The target is the periplasmic heavy metal sensor from a Deltaproteobacteria bacterium.

Target sequence: MKAMKVLMVAILAGGMLSSPLLAQPPKEKRVRERIQMLRMWKLTEELDLTEKEAAELFPIFGKYEKKRAKLHHQRRRLLEKLRGLTQKGAPPERVNEVIRKLEANSRELSRMREEEWEEVKRVLTPDQQARYILFHERFARDMWRMIQKKRKKGKEWR

Starting binder sequence: DDDDDDDKFMKAITKFFIIVIAIRRGIKKAEEQGVDPKIIKELKKELKKFILRQLDKILRKYGDDD

Structure prediction before any mutation:
Amino acid sequence: MKAMKVLMVAILAGGMLSSPLLAQPPKEKRVRERIQMLRMWKLTEELDLTEKEAAELFPIFGKYEKKRAKLHHQRRRLLEKLRGLTQKGAPPERVNEVIRKLEANSRELSRMREEEWEEVKRVLTPDQQARYILFHERFARDMWRMIQKKRKKGKEWR
Amino acid sequence: DDDDDDDKFMKAITKFFIIVIAIRRGIKKAEEQGVDPKIIKELKKELKKFILRQLDKILRKYGDDD
């Protein structure tokens, strides 16, 4: 987890020809912002978005990214707590309490994904909706390829 | 505090990509009107450079200070 986060951010920063001040290790928020910017760039191309569609769609992305960021922060705290409990050999009751909170967190993340999709559907044509779905099926793999490509070529974006 | 920075980030990135879309549409229209393919290639190259520069500026302004 830690090595992958550092690698992803270093590649993105290197691709932007950053100054020495950008060589510092970034926080998780900055990684999510870079991923969001890349997602928006690729969706603009993949969906052939009009100016009007982007103006309607991108605020939806921002709204739900903000909601998800809060849930991911909570999840990160719960995972750290769980890790601490397992290292100490804590009683099952304490472990189960954290697990239940993680389950509730997962359900809320799923609900946010469903709500975002419903709002996105209202902006896009059925053809764009299909391309949107297929894009997100591939997005994690495309990010992985981009990371590998930048390691070979240095610091440039495609 | 963090909400204000997130809102400013999203506004900046949204405004930026609206401009990018407008530029891409202009290049597409020029291509349809028969502008020299070499000129079209250079315009697309310059747009990519512009995108990379602007994304870096937005991230530096609104990104983490660490």

All structures and binding effects described here were computed, not measured.

With K48W, the binder likely ranked below the starting design, which served as the reference. K48, in the binder's second helix, had no stable contact with the target. With tryptophan there, the complex could not be modelled reliably, so the cause of the decline remained unclear.

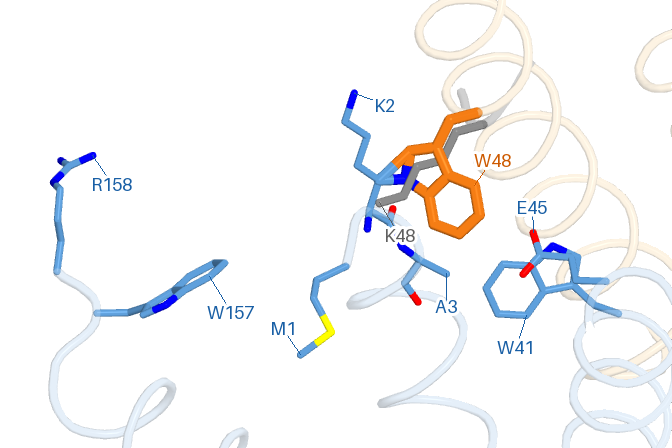
K48W near target W41 and E45, with the old side chain in gray, the new one in orange and target residues in blue. Dashes in these pictures mark polar contacts in a single prediction; the text counts only contacts that most of the models share.

Scoring of D2M against the target placed it level with the reference in predicted binding. D2, at the start of the binder's first helix, had formed a salt bridge with target K29. Methionine only grazed that lysine, and the binder shifted, suggesting that this charge pair was dispensable.

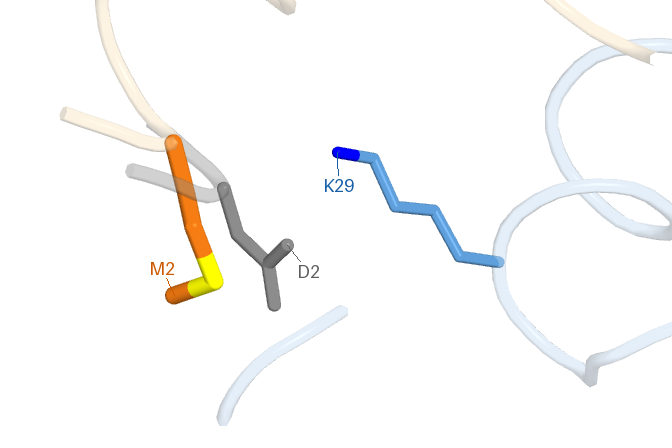
D2M with target K29.

According to the prediction, K48D made the binder no better or worse at holding the target. Where lysine had made no lasting contact, aspartate sat near the similarly charged target E45, and the binder moved. Position 48 thus seemed more tolerant of a reversed charge than of a bulky ring.

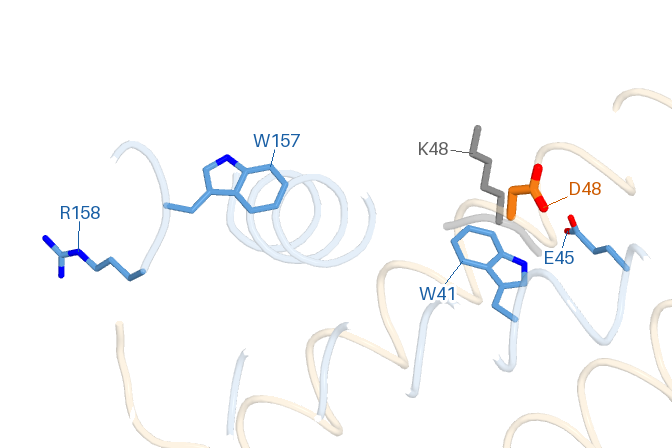
K48D with target W41, E45, W157 and R158.

The call for R60M was that predicted binding stayed flat. Neither arginine nor methionine at this second-helix position engaged the target consistently, which may explain the indifference despite a change in pose.

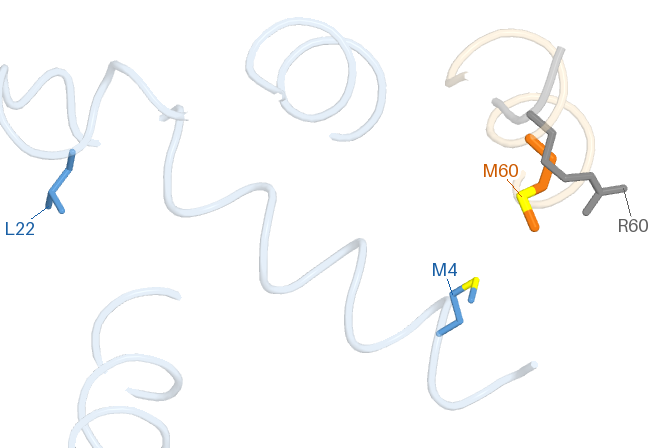
R60M with target M4 and L22.

With R60M and G63N together, the binder likely ranked alongside the reference. M60 again found no stable partner. In the binder's terminal loop, G63 had just brushed target E33, whereas asparagine hydrogen-bonded to it and rested against target R30. However, the binder shifted, D2 lost its salt bridge to target K29, and L55 left target W41. The gains and losses may have cancelled.

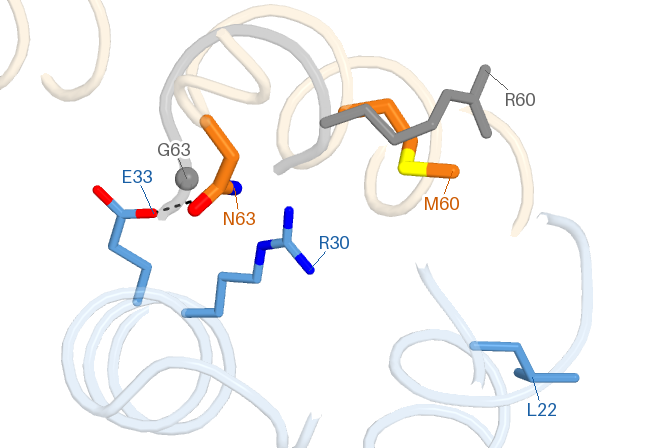
G63N and R60M with target L22, R30 and E33.

Scoring of D66Q put its predicted binding level with the reference. The pose changed, but the binder's terminal residue had no persistent target contact in either form, so its charge probably mattered little.

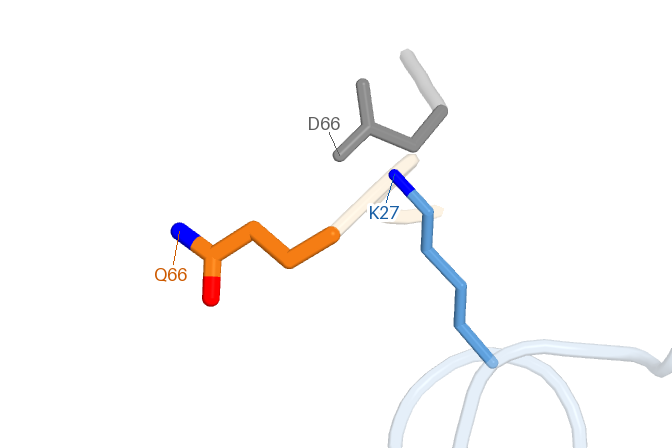
D66Q near target K27, with the old binder superimposed on the new pose.

According to the prediction, I51W made the binder worse at holding the target. I51, in the second helix, had packed against target W41. The variant gave no dependable pose, but a plausible reading is that a large aromatic side chain fitted poorly where the compact isoleucine had sat.

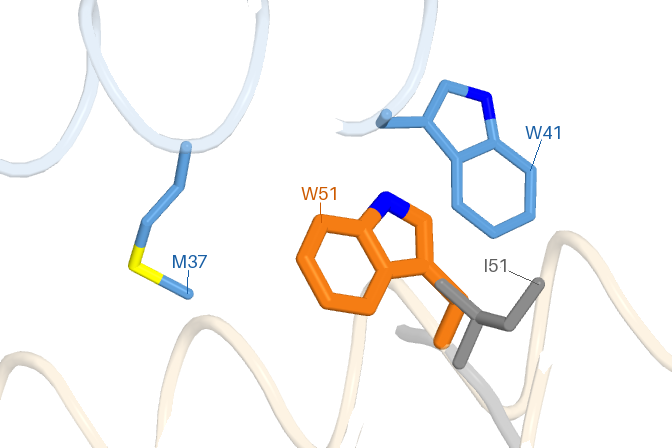
I51W with target M37 and W41.

For L55Y, the call was that predicted binding went down. One helical turn beyond I51, the binder's L55 had lain against target M37 and W41. Tyrosine left the binder's placement uncertain; its rigid ring and polar hydroxyl may have suited this greasy patch less well than leucine.

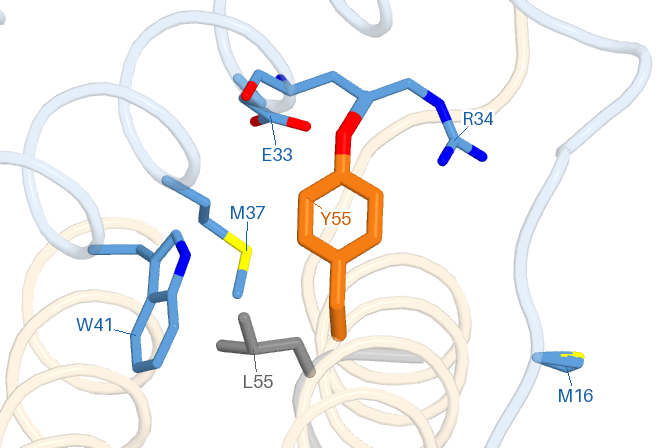
L55Y with target M16, E33, R34, M37 and W41.

With T14I, the binder likely ranked below the reference. T14, in the first helix, had packed on target F58. Isoleucine might seem a natural partner for phenylalanine, yet no trustworthy pose emerged. Its extra bulk may have been unwelcome, though the contacts could not settle this.

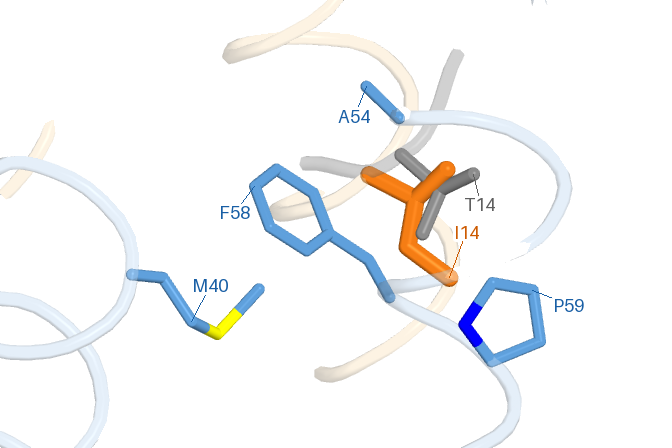
T14I with target M40, A54, F58 and P59.

Scoring of I21L with L52M placed the pair below the reference in predicted binding. I21, in the first helix, had nestled among target T44, L49, T50 and E51, while L52, in the second, had touched target W41. Both mutations kept hydrophobic character but changed shape. The resulting pose was unreliable, and neither mutation could be blamed individually.

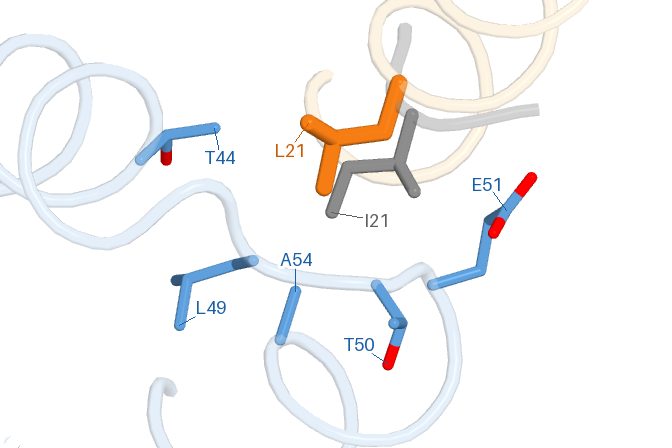
I21L with target T44, L49, T50, E51 and A54.

According to the prediction, D3Q left the binder's hold on the target about the same. D3, near the start of the first helix, had only skimmed target K66 and K70. Glutamine still skimmed K66 in a shifted pose, so the acidic charge had apparently contributed little.

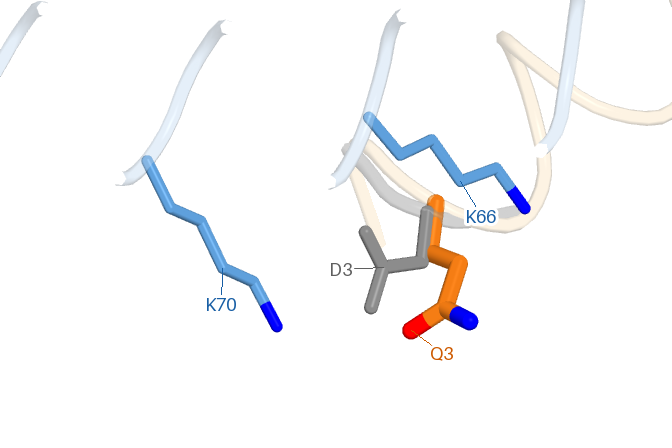
D3Q with target K66 and K70.

The call for L55W with G63K was a fall in predicted binding. The binder's leucine against target M37 and W41 became much larger, and its glycine near target E33 became positively charged. New contacts could not be assigned with confidence. The result echoed L55Y, although the lysine could also have contributed.

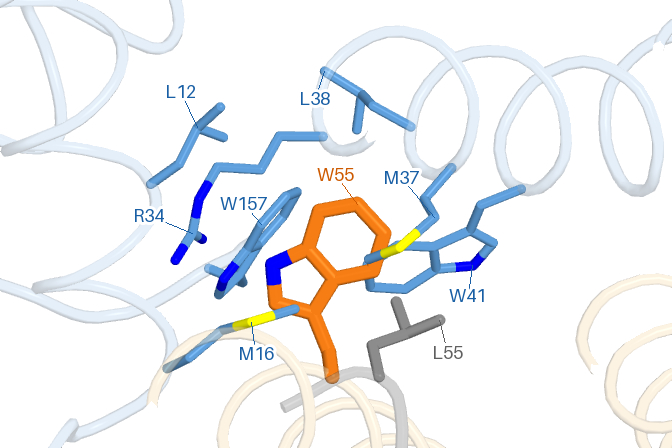
L55W near target R34, M37, L38 and W41, with the variant superimposed on the reference pose.

With F9D, the binder likely ranked below the reference. F9, in the first helix, had covered target E33 and M37. The variant had no well-defined pose, but aspartate would be expected to remove that nonpolar cover and bring a negative charge toward the glutamate.

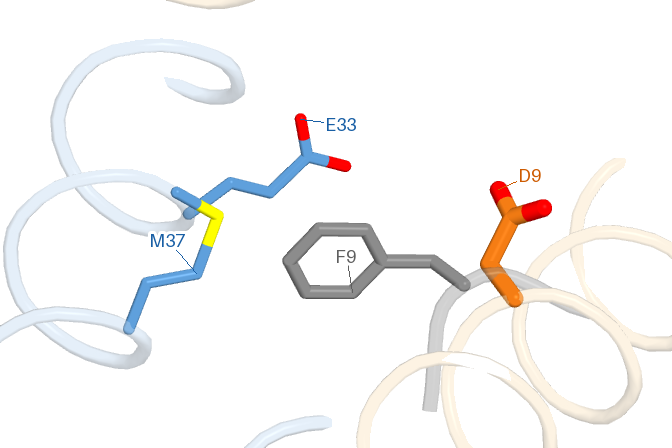
F9D near target E33 and M37, with the variant superimposed on the reference pose.

Scoring of A22V with L55P put predicted binding below the reference. A22, in the first helix, had made only glancing contact with target E51, while L55 had packed on target M37 and W41. No reliable complex was obtained. Proline both removes the leucine side chain and tends to disrupt helices, making it the likelier culprit, though the valine was not tested alone.

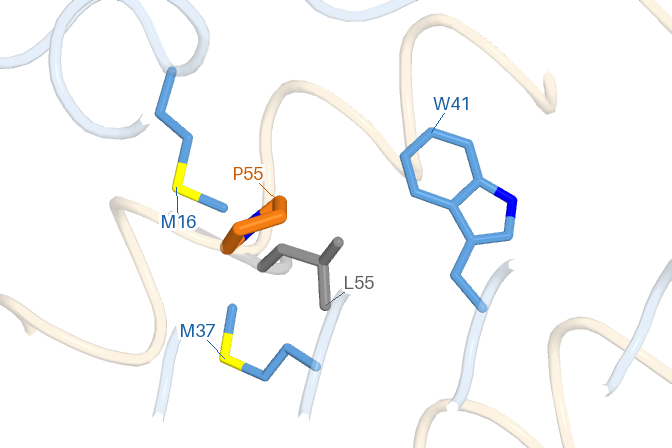
L55P near target M16, M37 and W41, with the variant superimposed on the reference pose.

According to the prediction, L55K weakened the binder's hold on the target. The mutation put a charge at the position that had faced target M37 and W41, and the pose became uncertain. Every variant replacing L55 had fared worse, suggesting a need for a medium-sized, nonpolar, helix-friendly residue.

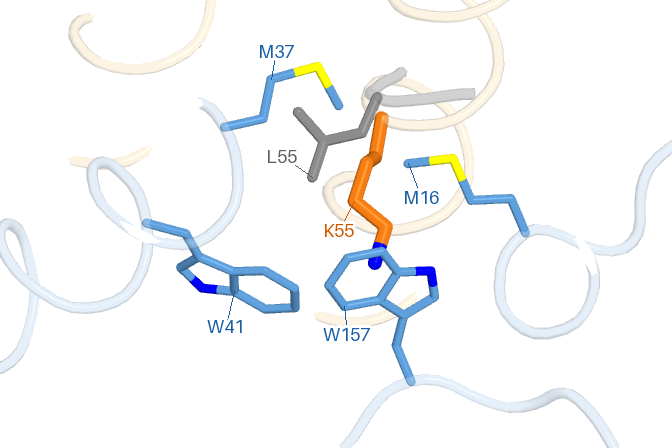
L55K near target M16, M37, W41 and W157, with the variant superimposed on the reference pose.

For M10N with F17W, the call was a steep drop in predicted binding. Both positions lay in the binder's first helix, where M10 had packed on target M40 and G62, and F17 on target M40, W41 and F58. The variant could not be placed confidently. Asparagine may have offered too little nonpolar surface, tryptophan too much bulk, or both.

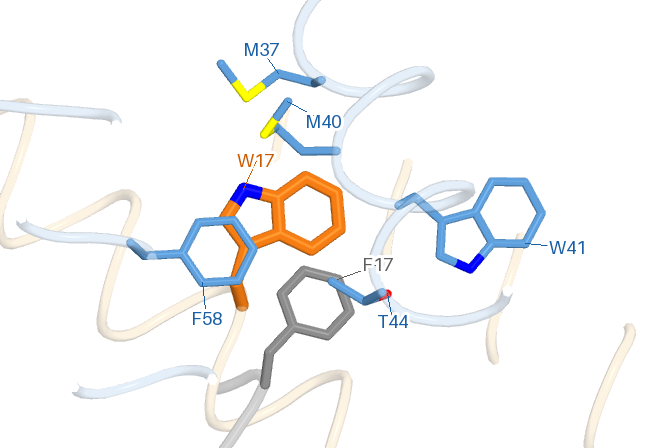
F17W with target M37, M40, W41, T44 and F58.

With L59Q, the binder likely ranked far above the reference. L59, late in the second helix, had packed against target E33, R34 and M37, a largely charged neighbourhood. Glutamine kept contact with R34 and M37 and added a hydrogen bond to the backbone of target R30. The binder shifted, with D56 gaining a salt bridge to target R34 and L55 losing contact with target W41. An amide that could both pack and hydrogen-bond probably suited this polar edge better than leucine. The variant became the new reference.

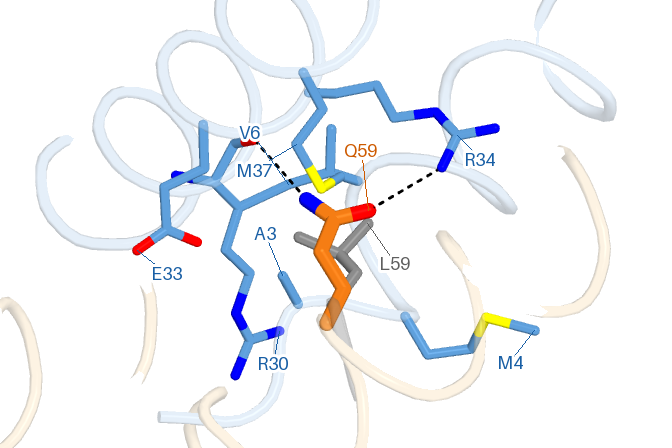
L59Q with target residues including R30, E33, R34 and M37.

Scoring of I51F, added to the L59Q reference, placed it far lower in predicted binding. Isoleucine had touched target W41, whereas phenylalanine reached M37 and L38 as well. Elsewhere, binder F17 and R24 gained contacts with target T44, and binder V20 with target W41. But binder T14 lost target F58, L52 lost target W41, and Q59 lost target M37. As with I51W, an aromatic ring seemed a poor fit, here perhaps making its contacts at the expense of the surrounding packing. I51 was retained.

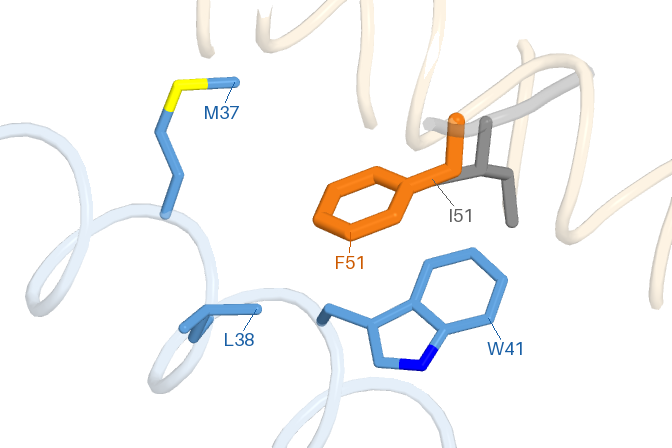
I51F with target M37, L38 and W41.

According to the prediction, M10Y with F17L made the binder better at holding the target than the L59Q reference. In that reference, M10 had contacted target M40, F58 and G62; tyrosine kept M40 and G62 but exchanged F58 for F61. L17 preserved the phenylalanine's contacts with target M40, W41 and F58 and added target T44. Together with M10N and F17W, this suggested that a large side chain suited position 10 and a leaner one position 17, although neither mutation was tested alone. Both were carried forward.

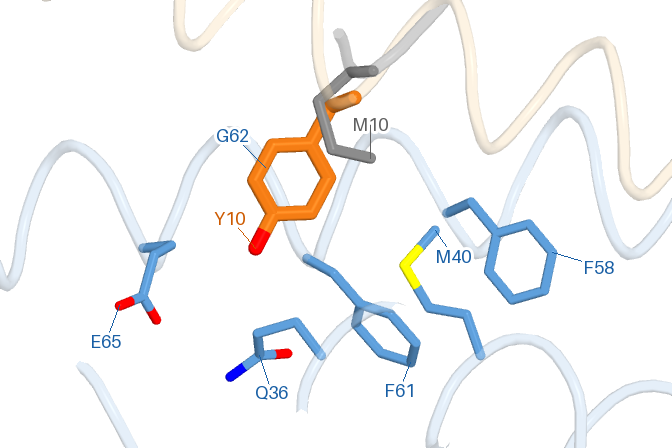
M10Y with target Q36, M40, F58, F61, G62 and E65.

The best design overall combined M10Y, F17L and L59Q. Its predicted binding was far better than the starting design's, and its interface was modelled with confidence.

Final binder sequence: DDDDDDDKFYKAITKFLIIVIAIRRGIKKAEEQGVDPKIIKELKKELKKFILRQLDKIQRKYGDDD

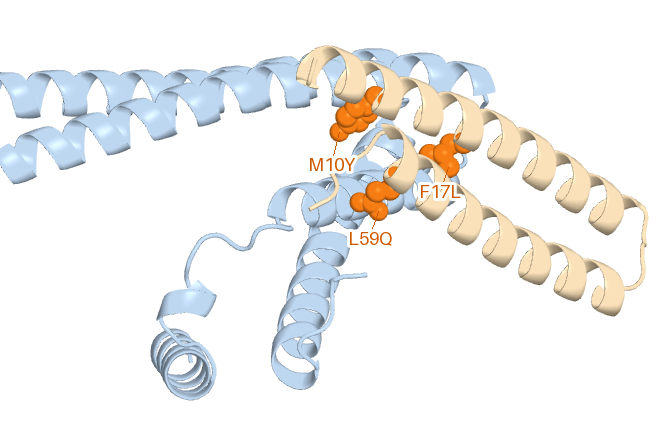
The whole final complex, with the target in pale blue, the binder in pale orange and side chains that differ from the start as orange spheres.

Overall, the predictions favored a closely fitted, mostly nonpolar face against target M37, M40, W41, F58 and F61. The binder's first helix supplied it through aromatic F9 and Y10, small T14, and aliphatic I13 and L17, with I18 and I21 extending the contact toward target E51. On the second helix, medium-sized aliphatic side chains were preferred, with I51 and L52 against target W41 and L55 against target M37.

At the edges, the predictions favored polar partners, above all glutamine at binder position 59, which reached the backbone of target R30. In the final model it was joined by salt bridges from binder D56 to target R34 and binder R25 to target E51, and by a hydrogen bond from binder R24 to target T44.

Removing charge at binder positions 2, 3, 60 or 66 made little predicted difference. The computed results argued against aromatic rings at 51 and 55, tryptophan at 48, isoleucine at 14, and charge at 9 or 55. Less certainly, because they came in pairs, they also disfavored proline at 55, asparagine at 10, tryptophan at 17, and reshaping I21 and L52.